The target was the copper chaperone CopZ from Salinibacter.

Target sequence: MKREQAAFDVPDMKCSGCVERVQSVLSRLDGVQSAAADLEAKTATVRYDADRTSPEALLETIEEVGYSPTRA

Starting antibody Fv, numbered sequentially along each chain (H: heavy, L: light, target residues unprefixed): VH: EVQLVQSGAEVKKPGSSVKVSCKASGYTFSFFAHSWVRQAPGQGLEWMGVIDLLFDTINYAQKFQGRVTITADESTSTAYMELSSLRSEDTAVYYCAREVWLEEPYLGYWGQGTLVTVSS VL: NFMLTQPHSVSESPGKTVTISCTRSSGSITSNYVQWYQQRPGSAPTTVIYENNKRPSGVPDRFSGSIDSSSNSASLTISGLKTEDEADYYCQSLDSSTGSIVFGGGTKLTVL

Computed backbone of the complex, before any changes:
Amino acid sequence: MKREQAAFDVPDMKCSGCVERVQSVLSRLDGVQSAAADLEAKTATVRYDADRTSPEALLETIEEVGYSPTRA
Amino acid sequence: EVQLVQSGAEVKKPGSSVKVSCKASGYTFSFFAHSWVRQAPGQGLEWMGVIDLLFDTINYAQKFQGRVTITADESTSTAYMELSSLRSEDTAVYYCAREVWLEEPYLGYWGQGTLVTVSS
Amino acid sequence: NFMLTQPHSVSESPGKTVTISCTRSSGSITSNYVQWYQQRPGSAPTTVIYENNKRPSGVPDRFSGSIDSSSNSASLTISGLKTEDEADYYCQSLDSSTGSIVFGGGTKLTVL
């Protein structure tokens, strides 16, 4: 297990429901230990197992549910 | 590409049940909510209910509470709607639709529709 | 809960502008976003306006949406009418108190 952390800027998270959705989809991914999103900062921070997932996969997941993330 | 492909047309007798399937492709099925909407001939759209797989919730329109059952099979990426105790008034095209949700949900992607005819 | 009321039909000539109204019966029209769907005969609906006034990719800019809080209504405006715009149009909003999606009764647009 390679424990790593990635952060993403998600400027189009506009509401508490947006935060819950981003956290939930990231938390469902295999290899994600924790996901936290911050509405005021417009960021998502993910702790993950680098043997099972990647920042690219995390970014693609946020994109799939309709947001425009960039790697922080 | 997002696709929702529904099961074929059905002819049913009053008092029976119908189960319509909606197979999803082109997206991660469990990330989204799926609604069912019907449209009687010459009539408007009528929302029946929704299953939200991300949060594990089901919500039915009050008109259909007790007669409709909405389910999903994540292993086959398929949503189902079952309507029981059918009457002639249930003759309609039944649509599945996937929600798009940024702040509030709306129905961004629709299946092709399934005609259910209830006749005696 | 609430209803959304639309005119049963509207008609206008090619090249002209038409407006379809959607009036909310109780609570404020501004409490929830309004979407608009187009449905051609024999086809599933498609979204032409979401979040009051936004267009999905591929929807021409002659489609626009607006909100009028004083009349408690939303409007879909189609300028430069084309014969291909002949369809049924539905407004839709969320009833936050029940989690239910509410459709208007639908408007048949005829382009003569």
């Amino acid at each position: 297990m390679k424990r790593e952390q990635a952060a993403f800027d998600v400027p189009d998270m506009k509401c508490s429901g947006c935060v819950e959705r981003v956290q939930s989809v990231l938390s469902r991914l295999d290899g994600v230990q924790s996901a936290a999103a911050d509405l005021e900062a417009k960021t998502a921070t993910v702790r993950y197992d680098a043997d099972r997932t990647s920042p690219e996969a995390l970014l693609e997941t946020i994109e799939e549910v309709g947001y425009s993330p960039t790697r922080a | 590409e997002v696709q929702l492909v529904q099961s074929g047309a059905e002819v049913k007798k009053p008092g029976s049940s119908v189960k319509v399937s909606c197979k999803a492709s082109g997206y991660t099925f469990s990330f989204f909510a799926h609604s069912w909407v019907r449209q009687a001939p010459g009539q408007g759209l009528e929302w029946m209910g929704v299953i939200d797989l991300l949060f594990d919730t089901i919500n039915y329109a009050q008109k259909f509470q007790g007669r409709v059952t909405i389910t999903a099979d994540e292993s086959t990426s398929t949503a189902y709607m079952e309507l029981s105790s059918l009457r002639s008034e249930d003759t309609a095209v039944y649509y599945c639709a996937r929600e798009v949700w940024l702040e509030e949900p709306y129905l961004g992607y629709w299946g092709q529709g399934t005609l259910v005819t209830v006749s005696s | 809960n609430f209803m959304l009321t639309q005119p049963h039909s509207v008609s206008e000539s090619p090249g002209k502008t038409v407006t379809i109204s959607c009036t909310r019966s109780s609570g404020s029209i501004t409490s929830n976003y309004v979407q608009w769907y187009q449905q051609r005969p024999g086809s599933a609906p498609t979204t032409v306006i979401y979040e009051n006034n936004k267009r999905p990719s591929g929807v021409p800019d002659r489609f626009s949406g607006s909100i009028d809080s004083s009349s408690n209504s939303a409007s879909l405006t189609i300028s430069g009418l084309k014969t291909e715009d002949e369809a049924d149009y539905y407004c839709q909003s969320l009833d936050s108190s029940t989690g239910s999606i509410v459709f208007g009764g639908g408007t048949k647009l005829t382009v003569l």

All structures and outcomes here were computed, and none was confirmed by experiment.

## Trial 1: Three heavy loops

The first swaps were H:Y27L + H:L53Y + H:W101Y. H:Y27 had grazed E64, the H:L53 backbone had hydrogen-bonded to R28, and H:W101 had rested against R21. With these swaps, the binder was predicted to rank far below the starting design. No reliable placement on the target emerged, so the cause stayed unclear.

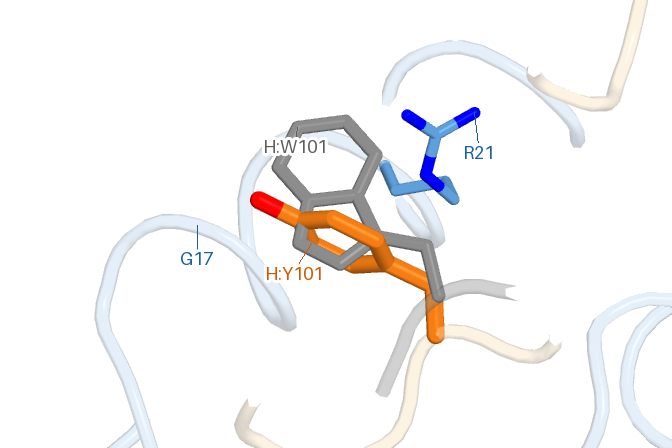
H:W101Y near G17 and R21, with the old side chain gray, the new one orange and target residues blue. Throughout, dashed lines are the polar contacts of just the one model drawn; the text goes by what most predictions agree on, which may be fewer bonds.

## Trial 2: Moving a tryptophan

In H:S30E + H:F32W + H:W101Q, the outgoing serine had brushed R28, the phenylalanine had covered E64 and V65, and the tryptophan had leaned on R21. The prediction was a weakened interface. H:W32 met R21 and V65 but left E64, while H:E30 only skimmed R28 and H:Q101 hardly reached R21. The new tryptophan probably could not make up for the two rings removed.

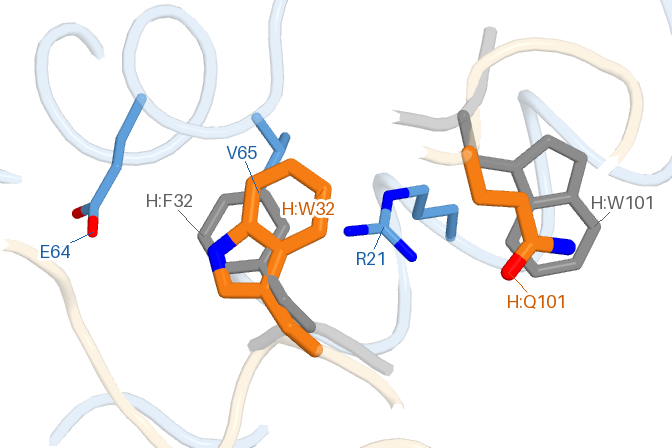
H:F32W and H:W101Q with R21, E64 and V65.

## Trial 3: Two CDR-H1 aromatics

Next came H:Y27Q + H:F31I. H:Y27 had lain at the fringe, by E64, whereas H:F31 had nestled among V25, R28, T61, E64 and V65, its backbone bonded to R21. The pair was predicted to disfavor binding. H:Q27 stayed peripheral and H:I31 kept only V25. R28 left H:L54 for the H:S30 backbone and H:E74. Isoleucine seemed too short to span this helical surface.

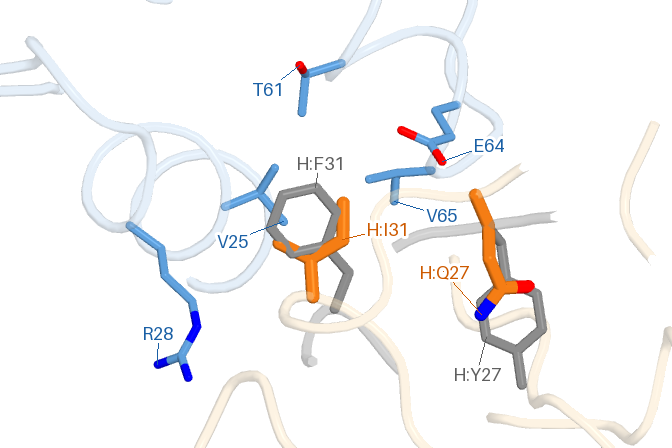
H:F31I and H:Y27Q with V25, R28, T61, E64 and V65.

## Trial 4: Around E64

H:T28H + H:F31M + H:F32N changed three partners of E64. H:T28 had hydrogen-bonded to it through backbone and side chain, and both rings had pressed on it and V65. Once the swaps were made, the modelled interaction was severely undermined. The binding geometry became uncertain, perhaps because CDR-H1 lost polar and nonpolar anchors together.

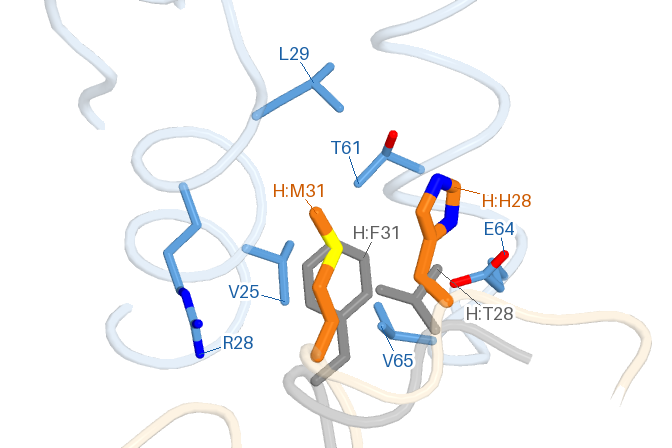
H:F31M and H:T28H with V25, R28, T61, E64 and V65.

## Trial 5: The ring at H:101

H:W101F alone replaced the indole lying against R21. Once it was introduced, the Fv became a tighter binder in the prediction, and this was carried forward as the best design so far. H:F101 kept R21, added G17 and made a backbone hydrogen bond to Y67. A compact, wholly nonpolar ring probably let the loop settle closer.

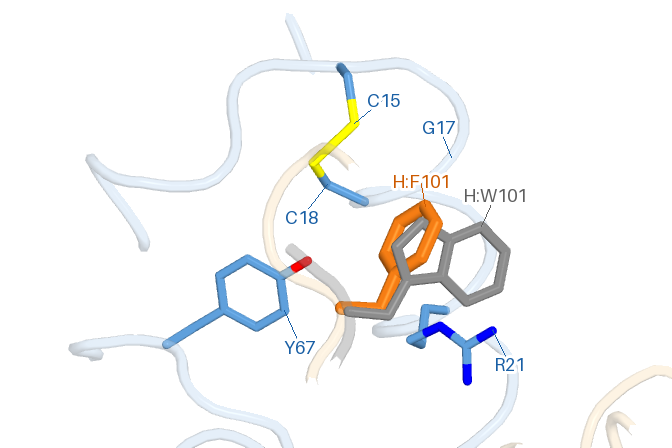
H:W101F with C15, G17, C18, R21 and Y67.

## Trial 6: Two positive charges and a hydroxyl

H:S30K + H:F32Y + H:F101R altered the serine near R28, the ring on E64 and V65, and the ring on G17 and R21. Together they compromised the predicted affinity. H:K30 and H:Y32 hydrogen-bonded to the backbones of R28 and E64, respectively, but H:R101 made only glancing contacts. A salt bridge from H:D52 to R21 disappeared, as did packing of H:F31 and H:L54 against R28. Added positive charge plausibly unsettled both target arginines.

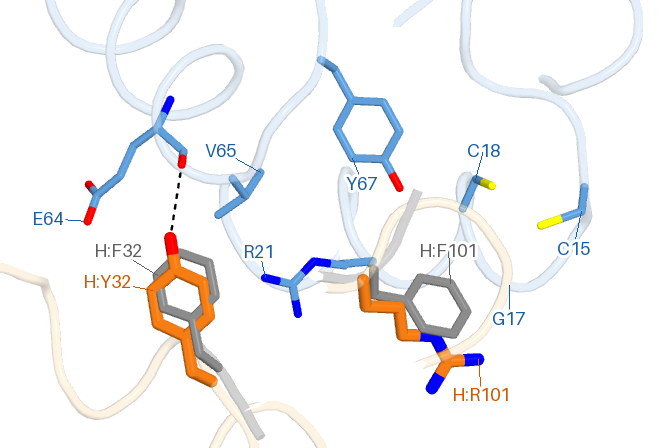
H:F101R and H:F32Y with G17, R21, E64, V65 and Y67.

## Trial 7: Redistributing bulk

H:F31I + H:L54Y + H:F101W changed the rings on V25 and G17, along with a leucine that had stretched across R21, S24, V25 and R28. The variant was predicted to rank far below the best design so far and could not be placed with confidence. Earlier trials had cast doubt on H:I31 and H:W101, so the tyrosine's share was unknown.

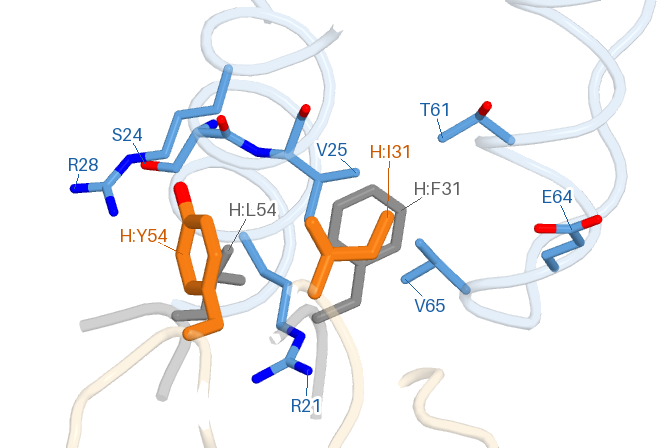
H:L54Y and H:F31I with R21, S24, V25, R28 and V65.

## Trial 8: Two hydroxyls

H:F31Y + H:L102S followed. H:F31 had sat on the patch around V25 and V65, while H:L102 had lain against G66 and Y67, its backbone bonded to Y67. Modelling indicated a much weaker interface. H:Y31 kept every partner except R28, but H:S102 merely brushed C15, C18 and Y67. Losing the leucine's hold was a likely cause, though a hydroxyl among the valines may also have been costly.

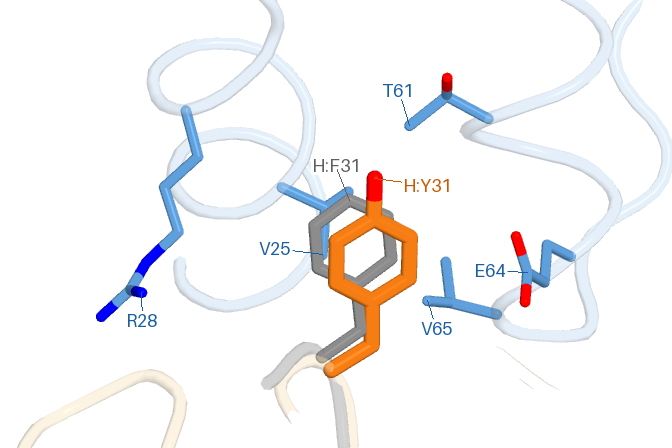
H:F31Y with V25, R28, T61, E64 and V65.

## Trial 9: Around R21 and V65

Before H:F32I + H:D52Q + H:F101Y, H:F32 had covered E64 and V65, H:D52 had paired with R21, and H:F101 had engaged G17, R21 and Y67. The set was computed to disfavor binding strongly. H:I32 kept only V65, H:Y101 kept only R21, and the salt bridge became a hydrogen bond. Even the unchanged H:F31 lost E64 and V65, suggesting that these contacts supported one another.

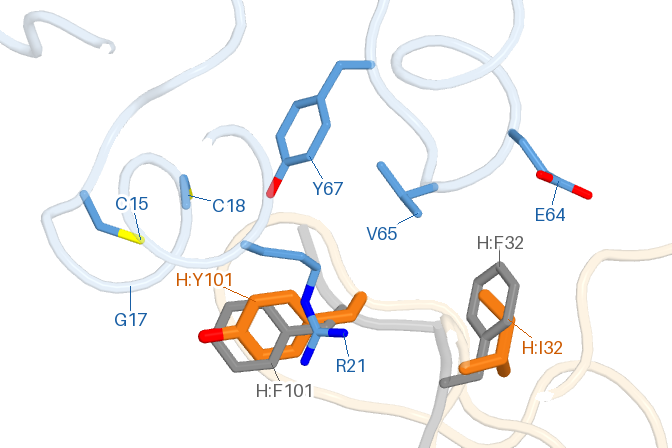
H:F101Y and H:F32I with G17, R21, E64, V65 and Y67.

## Trial 10: Three acids

H:F31E + H:L53D + H:L54D replaced three residues contacting R28, two of which had also covered V25. With the acids in place, the predicted interaction was badly undermined, and no dependable complex formed. Carboxylates can pair with arginines, but here they probably removed nonpolar packing and were costly to strip of water.

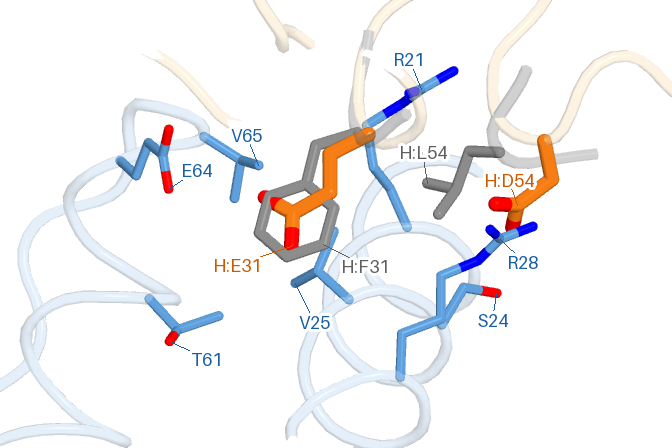
H:F31E and H:L54D, laid onto the earlier design's pose, with R21, V25, R28, E64 and V65.

## Trial 11: A light-chain glycine

L:G99D changed a CDR-L3 residue with no persistent target contact. The Fv was predicted to bind about as tightly as before, and the swap was not kept. The aspartate found no steady partner either, presumably lying too far from the target.

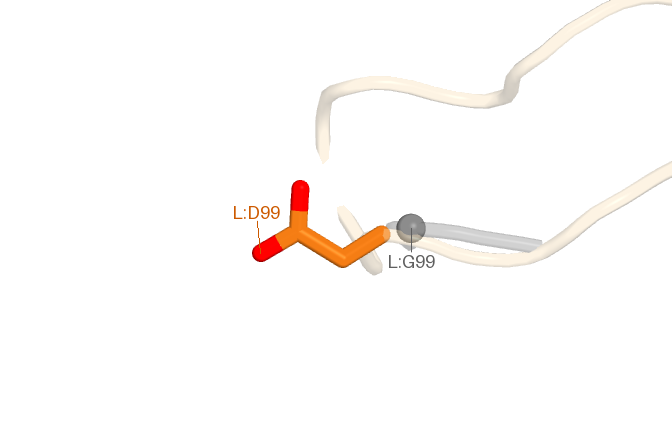
L:G99D, with no target residue close enough to draw.

## Trial 12: Two shorter side chains, one longer

In H:S30G + H:L53A + H:V100Q, the serine had grazed R28, the leucine had bonded to it through its backbone, and the valine had lacked a steady contact. These swaps improved the predicted affinity, and all three were carried forward. H:Q100 hydrogen-bonded to the V65 backbone, while H:A53 only skimmed R28 and H:G30 had no stable partner. The new bond was a plausible reason, though no variant isolated it.

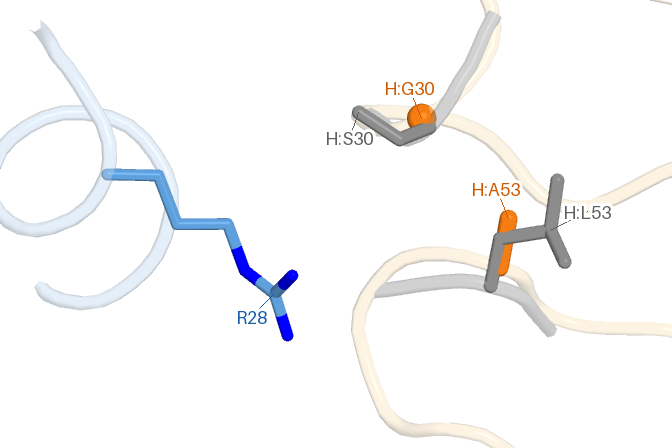
H:L53A and H:S30G with R28.

## Trial 13: Similar chemistry, different shapes

H:F32L + H:D52E + H:L54F reshaped the ring on E64 and V65, the acid paired with R21, and the leucine lying between R21 and R28. The result was expected to rank far below the best design so far. Its position on the target was unresolved, hinting that length and shape mattered at one or more of these sites.

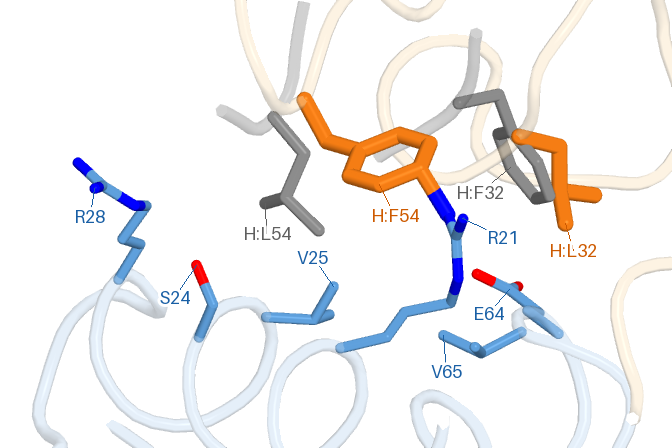
H:L54F and H:F32L with R21, S24, V25, R28, E64 and V65.

## Trial 14: The base of CDR-H3

H:Y106F + H:G108A involved two residues without steady target contacts. The modelled interface was strengthened, and both were kept. Neither new residue engaged the target, but H:F101 gained C15 while H:L102 lost its packing against Y67. Those contacts did not clearly explain the gain, although alanine may have stiffened the loop.

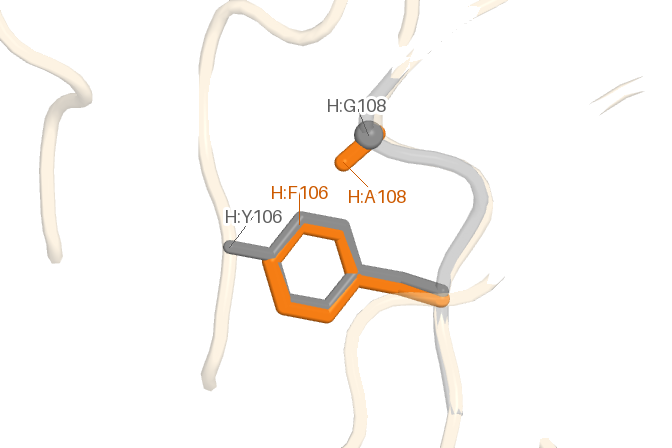
H:Y106F and H:G108A, with no target residue close enough to draw.

## Trial 15: Along the helix from E20 to R28

Then came H:G30Y + H:L54D + H:F55Q. By now the H:G30 backbone was bonded to R28, H:L54 lay across R21, S24, V25 and R28, and H:F55 covered E20, R21 and S24. The combination heavily disfavored predicted binding and yielded no trustworthy arrangement. Removing the helix's nonpolar cover probably contributed, as might the bulk at H:30.

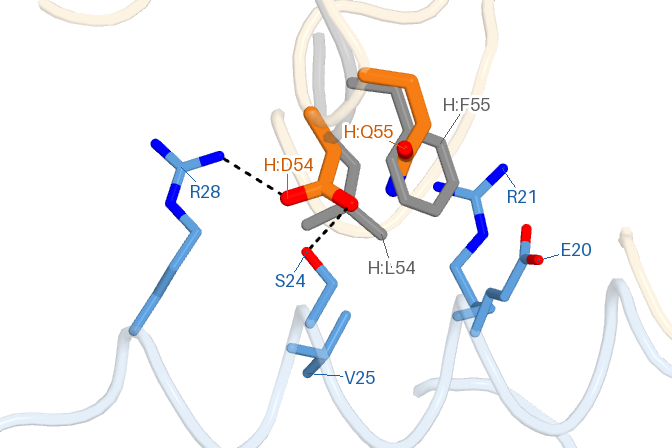
H:L54D and H:F55Q with E20, R21, S24, V25 and R28.

## Trial 16: One methyl group

H:A33G trimmed a residue with no lasting target contact. The predicted interaction was roughly preserved, and the swap was not adopted. Glycine likewise made no steady contact, and H:F101 lost C15, suggesting that this contact counted for little by itself.

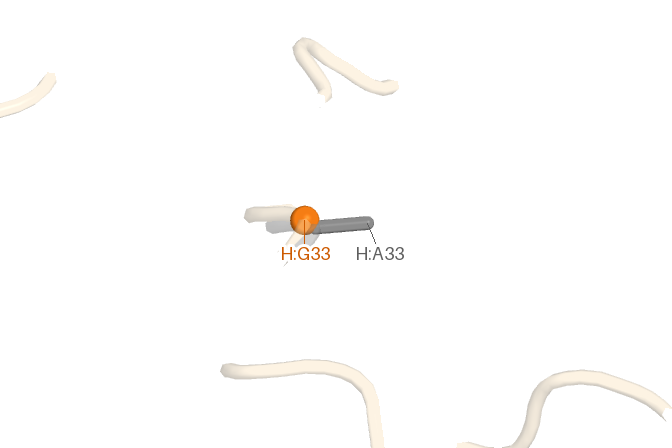
H:A33G, with no target residue close enough to draw.

## What the predictions favored

The best design overall came from trial 14 and carried H:S30G + H:L53A + H:V100Q + H:W101F + H:Y106F + H:G108A. It was predicted to bind far better than the start, with a confidently modelled interface.

Final sequence: VH: EVQLVQSGAEVKKPGSSVKVSCKASGYTFGFFAHSWVRQAPGQGLEWMGVIDALFDTINYAQKFQGRVTITADESTSTAYMELSSLRSEDTAVYYCAREQFLEEPFLAYWGQGTLVTVSS VL: NFMLTQPHSVSESPGKTVTISCTRSSGSITSNYVQWYQQRPGSAPTTVIYENNKRPSGVPDRFSGSIDSSSNSASLTISGLKTEDEADYYCQSLDSSTGSIVFGGGTKLTVL

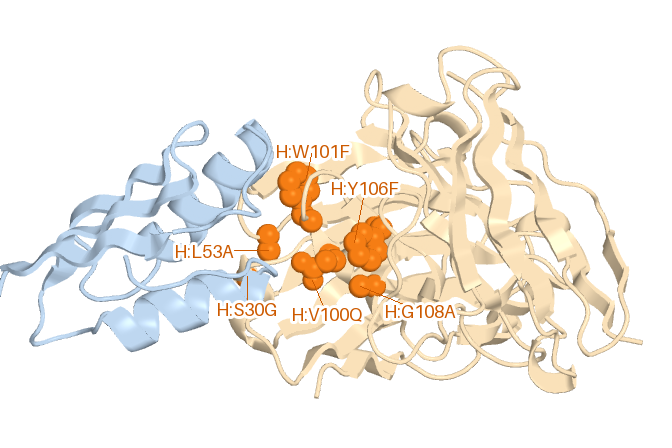
The whole final complex, target pale blue and binder pale orange, with side chains that differ from the start as orange spheres.

The predictions favored closely fitted nonpolar heavy-chain residues on the target's helices: phenylalanine at H:31 spanning V25, R28, T61, E64 and V65, another at H:32, and H:L54 and H:F55 along the stretch from E20 to R28. Toward the target's loops, they preferred phenylalanine over tryptophan at H:101, the only gain traced to a single swap. H:F101 and H:L102 both offered backbone bonds to Y67, while H:E103 rested on K14 and C15.

Polar partners surrounded this core: H:T28 for E64, H:Q100 for the V65 backbone, and the acids H:D52 and H:E74 for R21 and R28. Small residues at H:30 and H:53, and the H:F106 and H:A108 pair, accompanied further gains.

The disfavored swaps all came in groups, so individual blame remained uncertain. Taken together, the predictions argued against replacing core nonpolar residues with polar or acidic ones, adding positive charge near R21 and R28, and resizing the side chains at H:31, H:32, H:52 and H:54.